# Reading the interface of a helical minibinder on MioC

The starting design is a 77-residue minibinder that lays two helices against the *Escherichia coli* protein MioC. Every structure and outcome described here comes from computational prediction, not from measurement.

Target sequence: ADITLISGSTLGGAEYVAEHLAEKLEEAGFTTETLHGPLLEDLPASGIWLVISSTHGAGDIPDNLSPFYEALQEQKPDLSAVRFGAIGIGSREYDTFCGAIDKLEAELKNSGAKQTGETLKINILDHDIPEDPAEEWLGSWVNLLK

Starting binder: GEKEKLEKLLEIIAEMMRKLYNLHKGLRELMKMVKGKNGEIARNIRAIYRSVMRKFIPLEFQFGMLEEELEKEIAKQ

Modelled complex:
Amino acid sequence: ADITLISGSTLGGAEYVAEHLAEKLEEAGFTTETLHGPLLEDLPASGIWLVISSTHGAGDIPDNLSPFYEALQEQKPDLSAVRFGAIGIGSREYDTFCGAIDKLEAELKNSGAKQTGETLKINILDHDIPEDPAEEWLGSWVNLLK
Amino acid sequence: GEKEKLEKLLEIIAEMMRKLYNLHKGLRELMKMVKGKNGEIARNIRAIYRSVMRKFIPLEFQFGMLEEELEKEIAKQ
Repeated sequence: ADITLISGSTLGGAEYVAEHLAEKLEEAGFTTETLHGPLLEDLPASGIWLVISSTHGAGDIPDNLSPFYEALQEQKPDLSAVRFGAIGIGSREYDTFCGAIDKLEAELKNSGAKQTGETLKINILDHDIPEDPAEEWLGSWVNLLK
Repeated sequence: GEKEKLEKLLEIIAEMMRKLYNLHKGLRELMKMVKGKNGEIARNIRAIYRSVMRKFIPLEFQFGMLEEELEKEIAKQ
């Protein structure tokens, strides 16, 4: 697939956003593969990743992404052939807004992956329709993949 | 004691959250079954999926805050 979407959340919100964005990417002509709560071994070692994560509690990785995150920390894979985008879903009611995507981003970079564009952080207090800011961001992000 | 009661509450909340996650998986299966289809049933399924998942996003954070408060109370015991 042209783009692998990686999502995780406690109640499925990040998965919902990922499915929406995958549809928009396919409408734009990209092939996609969307993986919800994958293990590191399920992922291609090259190409383009789009990582979408909510934050559990006060900055923690959701349970369904914890094994992936821990594998990044323990195995330190060579991801130098990976480019990635990052979307965090969080609430500014917490002191550590979108802490999960920050942790994931840092570990991906520690493994050599190169971030394309800026991280989108969605504050759920601002959006009744959270896929809207994600879709808007996506339009700009795909132009950076060229 | 009080600690055990609080730990039980936390356990029930975690179980509830797992069940809500499984409901979302069922909704994704419905969405797969109607992908590309046009008709009243397909439109209604898509509307239900959007409505439910838009509500699940803020609930995740509400439950997360509750879990945090319970953990702090347990630590005080």

Binder helix 1 runs along the target loop T10–G12 and reaches target E15 and H36. Helix 2 meets the same loop, extending from target Y16 and I129 at one end to target H56 and Y94 at the other. All substitutions are in the binder. Each round starts from, and is compared with, the best design so far, and its substitutions carry forward only where stated.

## Around the target's T10–G12 loop

Q: Round 1 makes R50Y+M65Y. Binder R50 rests against target Y16, while M65 lies on target E93 and Y94. What do tyrosines do here?

A: The pair is predicted to be neutral. Binder Y50 still meets target Y16, and Y65 keeps the packing and backbone hydrogen bond with target Y94, so the rings probably just repeat existing work.

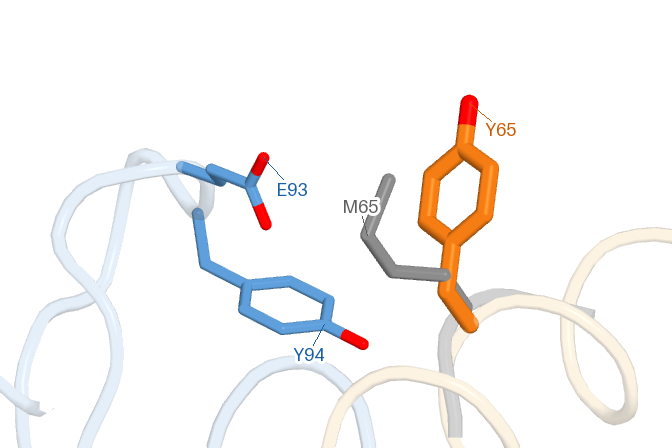
M65Y beside target E93 and Y94, with the old side chain gray, the new one orange and target residues blue. The close-ups each come from a single predicted structure, whose polar contacts are dashed; the discussion ignores those that don't recur across predictions.

Q: Round 2 is Y21L+P58Y+E60Q. Binder Y21 covers target L11 and G12 and hydrogen-bonds to target E15 and N64. Binder P58 grazes target I124, and E60 hydrogen-bonds to target T10 and S54. What follows?

A: Predicted binding is far worse. Binder Y58 gains contacts around target D128, but L21 hardly reaches the loop, and Q60 trades the glutamate's bonds for the target T55 backbone. Either loss could be responsible.

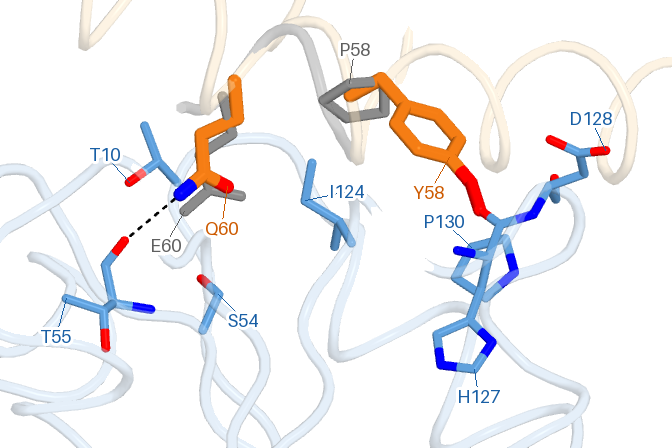
E60Q and P58Y with target T10, S54, T55, I124, H127, D128 and P130.

Q: Round 3 tries Y21N+H24T+Y49H. Besides Y21, this replaces a histidine lying on target G12 and E15 and a tyrosine on target Y16. How do smaller side chains fare?

A: The design ranks about the same. Binder H49 stays on target Y16, while N21 and T24 only skim the loop. The contacts do not explain why this thinner interface is tolerated.

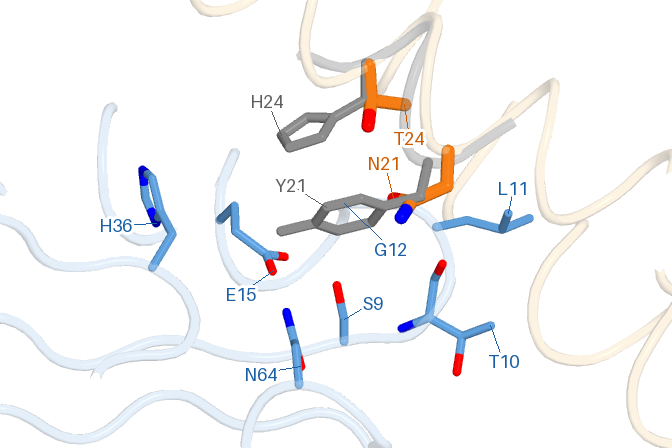
Y21N and H24T near target S9–G12, E15, H36 and N64.

Q: Binder R28 touches target H36, Y49 touches target Y16, and P58 brushes target I124. What happens in round 4, with R28K+Y49F+P58V?

A: It ranks lower. Binder K28 forms salt bridges with target E15 and E19, and F49 and V58 keep their predecessors' contacts. However, binder Y21 loses its packing on target G12 and E15, which may outweigh the new charge pairs.

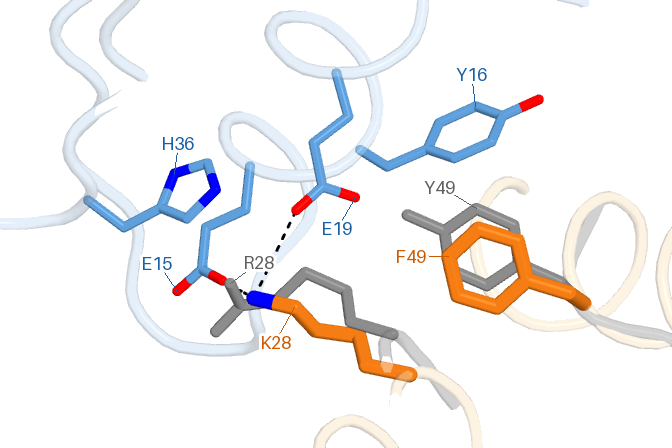
R28K and Y49F with target E15, Y16, E19 and H36.

Q: Round 5 makes F56V+L59V+F61K. Binder F56 and L59 lean on target L11, and F61 sits among target I89, G90, S91, Y94 and I124. What is the effect?

A: The combination is predicted to be strongly deleterious. No reliable pose emerges, so new contacts cannot be read. Placing a charge in a largely nonpolar pocket while trimming the cover over target L11 is a plausible cause.

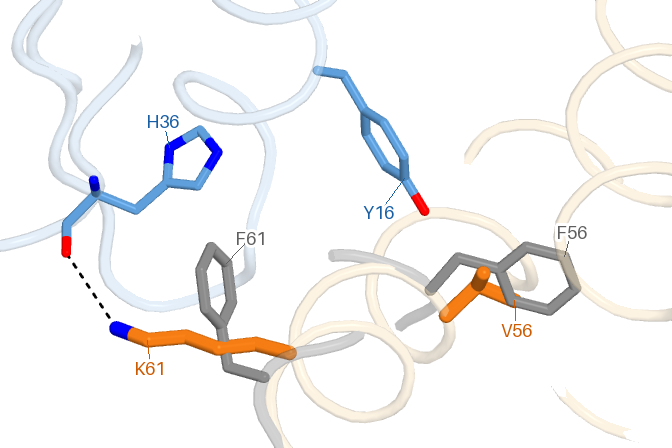
F61K and F56V, with the old binder laid onto the new pose and target Y16 and H36 drawn.

Q: Round 6 pairs Y21H+G64Y, changing the tyrosine bonded to target E15 and a glycine just within reach of target Y94. Where does it rank?

A: It ranks far lower. Binder H21 bonds only to the target T10 backbone. Binder Y64 presses against target T10 and H56 and bonds to that threonine, while binder E60 loses a bond to it. The added ring may compete with the glutamate, though its effect is not isolated.

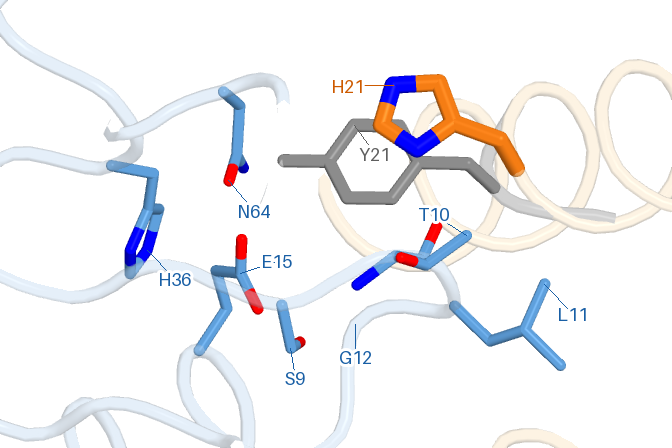
Y21H beside target S9–G12, E15, H36 and N64.

## Along the target helix bearing E15, Y16 and E19

Q: Binder H24 lies on target G12 and E15, M53 on target G12 and Y16, and M65 on target E93 and Y94. What does round 7, H24N+M53V+M65N, do?

A: It is predicted to be neutral, although the pose shifts. Binder N24 bonds to the backbone of target L11 and G12, V53 moves onto target I129 and P130, and N65 makes little contact. Gains and losses appear to cancel.

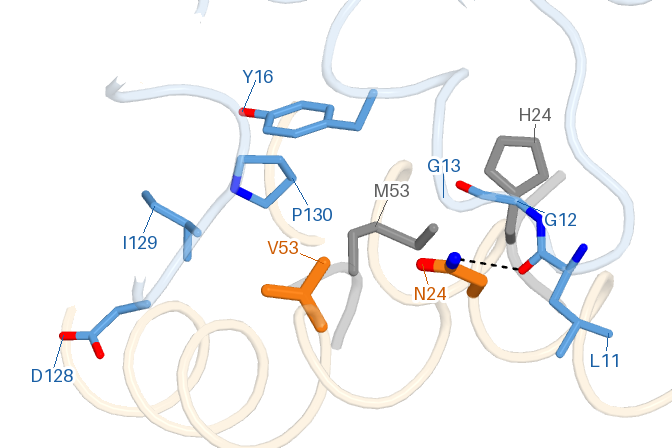
H24N and M53V with target L11–G13, Y16 and D128–P130.

Q: Round 8 makes Y49S alone, removing a ring that rests on target Y16. How does the design respond?

A: Its rank is essentially unchanged. Binder S49 has no lasting contact with the target, which suggests that the ring contributes little.

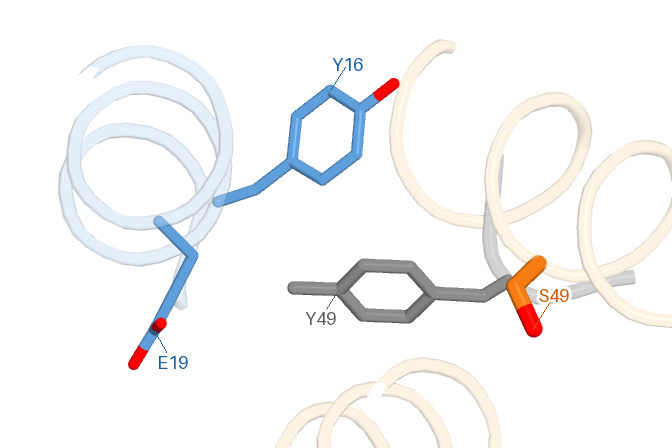
Y49S near target Y16 and E19.

Q: Round 9 is Y21M. The tyrosine both packs against the loop and bonds to target E15 and N64. How does methionine compare?

A: It is predicted to bind worse, though with some doubt. Binder M21 keeps only the contact with target L11. Methionine supplies nonpolar surface but no hydroxyl, a possible reason for the difference.

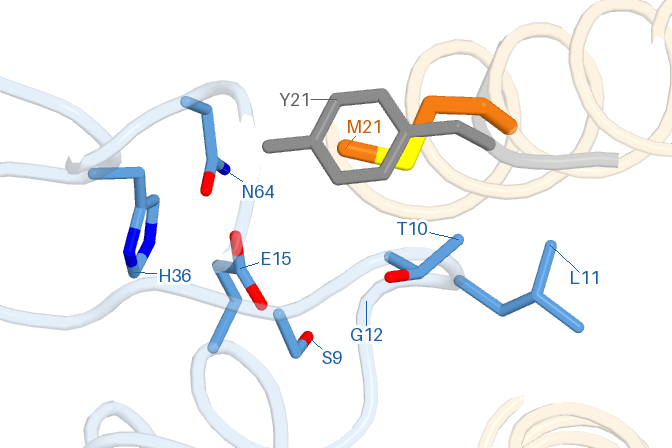
Y21M with target S9–G12, E15, H36 and N64.

Q: Round 10 brings R28L+A47E. Binder R28 lies against target H36, while A47 has no stable partner on the target. What comes of it?

A: The pair is predicted to be beneficial and carries forward into the best design so far. Binder L28 rests on target E19, E47 stays out of contact, and binder K35 forms a salt bridge with target E26. That bridge also appears in neutral rounds, so leucine's packing or helix preference seems likelier to matter, but neither substitution is tested alone.

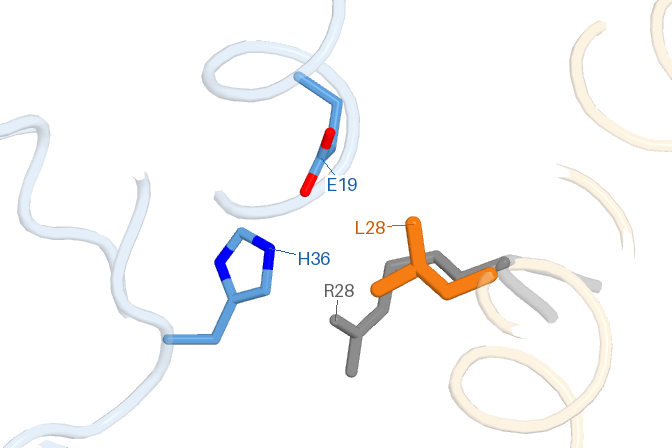
R28L with target E19 and H36.

## The patch between target G13 and E131

Q: Round 11 combines Y21S+I57M. Binder Y21 spans target L11, G12 and E15, and I57 fits against target G13, I124 and P130. Which way does the design move?

A: It ranks lower. Binder M57 keeps those partners and adds target Y16 and V17, but S21 scarcely meets the loop. The extra packing may not repay the loss of the tyrosine.

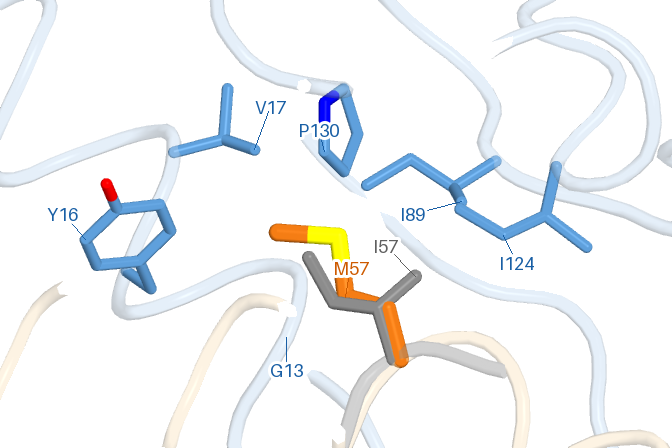
I57M among target G13, Y16, V17, I89, I124 and P130.

Q: Binder R50 touches target Y16, E60 bonds to target T10 and S54, and F61 occupies the pocket beside target Y94. What about R50W+E60Q+F61W in round 12?

A: This design is predicted to bind far worse. The pose shifts: binder W50 reaches target G13 and V17, Q60 still bonds to the loop, and W61 leaves target I89 and I124 for target T55 and G57. The bulky rings may force a poorer fit despite their new contacts.

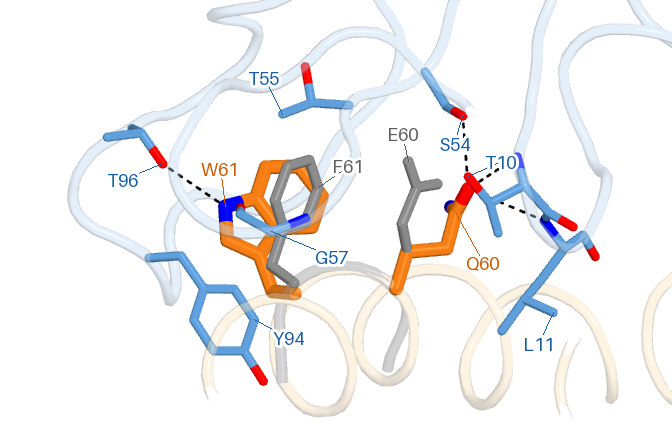
F61W and E60Q, with the old binder laid onto the new pose, near target T10, S54, T55, G57 and Y94.

Q: Round 13 makes only M53R, where methionine lies over target G12 and Y16. What does arginine do there?

A: It is predicted to be strongly deleterious. Binder R53 bonds to the target G13 backbone and forms a salt bridge with target E131. Stripping water from a charged group in this close-packed spot probably costs more than those bonds return.

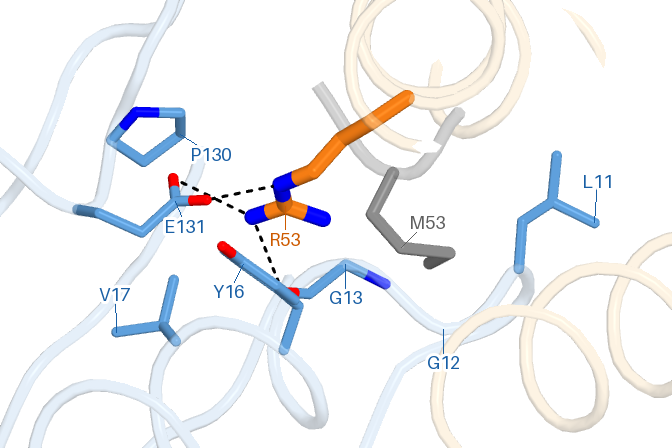
M53R with target L11–G13, Y16, V17, P130 and E131.

Q: Next door, binder R54 rests on target I129 and forms a salt bridge with target E131. How does round 14, R54H, fare?

A: It ranks slightly higher and is kept. Binder H54 retains the contact with target I129, and both packs against and hydrogen-bonds to target Y16 and E131. A compact polar ring may bridge these residues better than a long, flexible chain.

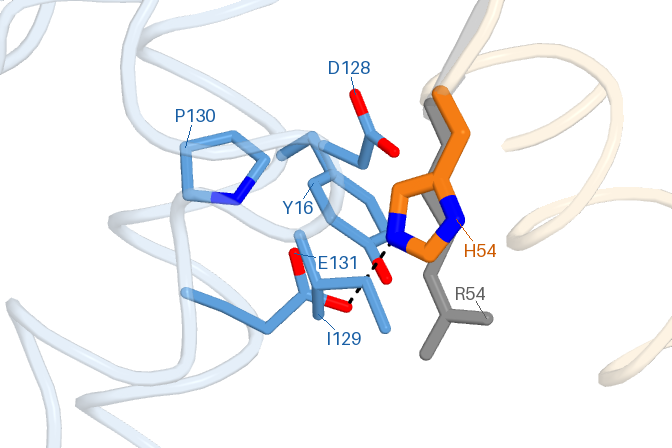
R54H beside target Y16 and D128–E131.

## Across both binder helices

Q: Round 15 is M17E+H24F+M65H. Binder M17 touches target T10 and L11, H24 touches target G12 and E15, and M65 touches target Y94. What is the result?

A: The design is predicted to bind better and becomes the best design so far. Binder E17 and H65 keep the earlier contacts, while F24 adds target H36. Broader packing by the phenyl ring is a reasonable explanation, but the credit belongs to the set.

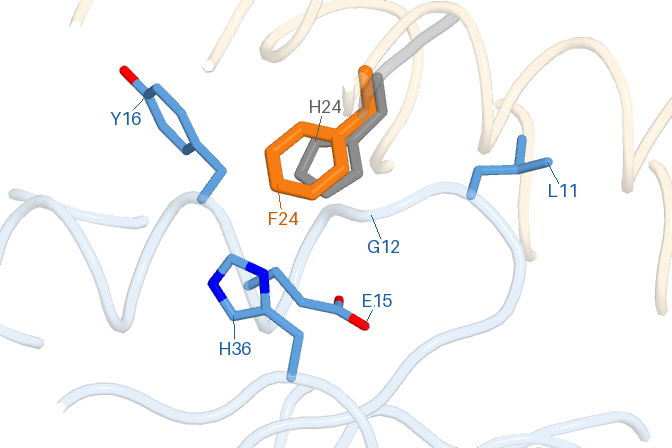
H24F with target L11, G12, E15, Y16 and H36.

Q: Binder R50 now only brushes target Y16, I129 and E131, and M53 still covers target G12 and Y16. What does round 16, R50W+M53Y, bring?

A: It ranks far lower. Binder W50 packs more closely, but Y53 turns to target P130, F24 loses target E15 and H36, and H54 loses its bond to target Y16. The added bulk seems to unsettle contacts on both helices.

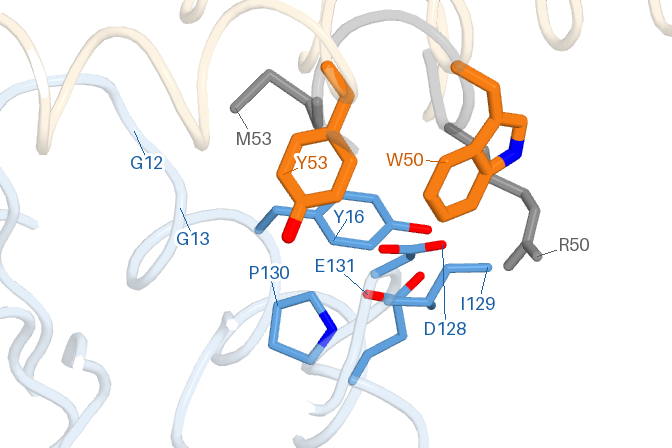
M53Y and R50W near target G12, G13, Y16 and D128–E131.

Q: Round 17 makes E17W+E68Y. Binder E17 lies on target T10 and L11. Binder E68 now rests on target G57, A58 and Y94, bonding to the alanine's backbone. How do aromatics compare?

A: They are predicted to be deleterious together. Binder W17 adds target H56, but Y68 keeps only packing on target A58, and binder E60 loses its bond to target S54. The missing polar contacts may explain the drop.

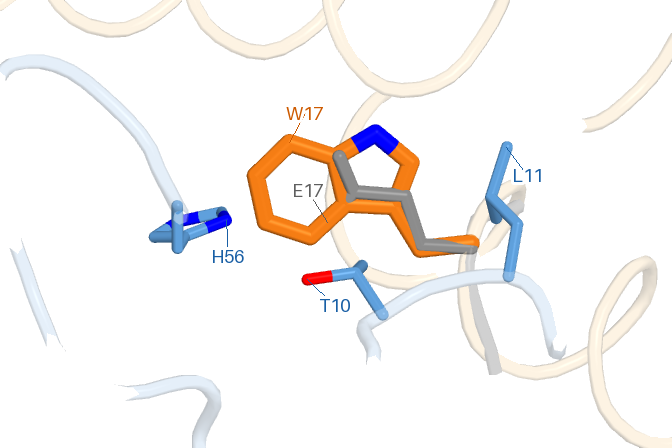
E17W with target T10, L11 and H56.

Q: Round 18, Y21N+L28N+E68L, replaces the binder's partners for target E15, E19 and A58, respectively. Where does it land?

A: Predicted binding is worse. Binder N21 bonds to the target T10 backbone, while N28 and L68 make only glancing contact. Since Y21N is tolerated in round 3, the other losses may matter more, although the surrounding sequence differs.

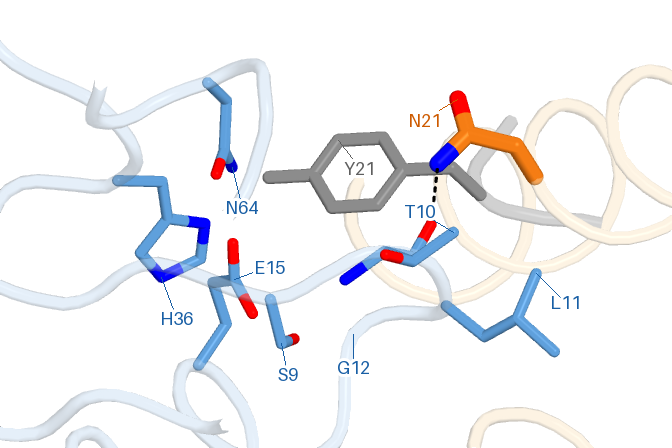
Y21N near target S9–G12, E15, H36 and N64.

Q: Round 19 tests F61V alone, in the pocket lined by target I89, G90, S91, Y94 and I124. What does valine do?

A: It is predicted to be neutral. Binder V61 still touches target S91 and I124 and keeps the backbone hydrogen bond to target Y94. A smaller nonpolar side chain apparently suffices.

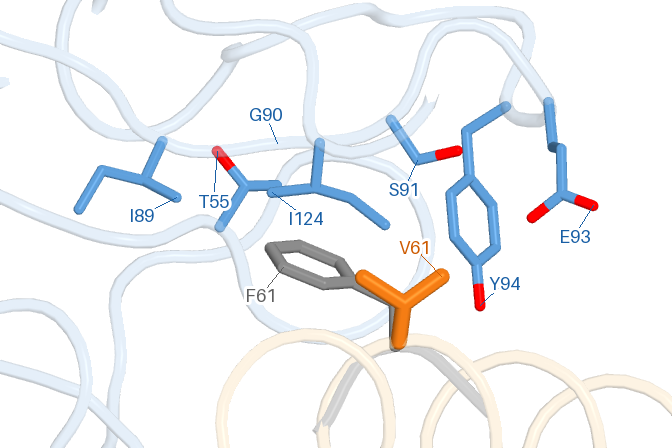
F61V with target T55, I89–S91, E93, Y94 and I124.

## The whole interface

The best design overall comes from round 15. It carries M17E+H24F+R28L+A47E+R54H+M65H, ranks far higher than the start, and has a confidently predicted interface.

Final binder: GEKEKLEKLLEIIAEMERKLYNLFKGLLELMKMVKGKNGEIARNIREIYRSVMHKFIPLEFQFGHLEEELEKEIAKQ

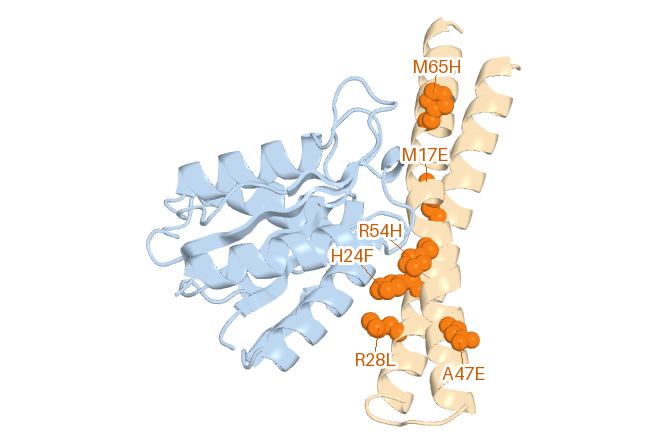
The final complex, with the target pale blue, the binder pale orange and side chains that differ from the start as orange spheres.

What does MioC want from a binder? The predictions favor nonpolar cover for target L11, supplied by binder L20, Y21, F56 and L59, with binder E60 bonding to target T10 and S54. Both designs with E60Q rank far lower, though each has other substitutions. Tyrosine is the safest choice at binder position 21, where replacement usually accompanies a lower rank.

Along the target helix, the favored binder has F24 and L28, each introduced with other substitutions. It also has an uncharged, moderately sized residue at 53, I57 against target G13 and P130, and, by a slight margin, histidine at 54. Binder position 61 accepts phenylalanine or valine, E68 seems worth keeping, and positions 49 and 65 look permissive.

The predictions argue against arginine at binder position 53, and against the combinations containing W50, Y53, K61, W61 or Y64. Above all, they favor preserving the close fit around the target's T10–G12 loop over adding bulk or salt bridges for their own sake.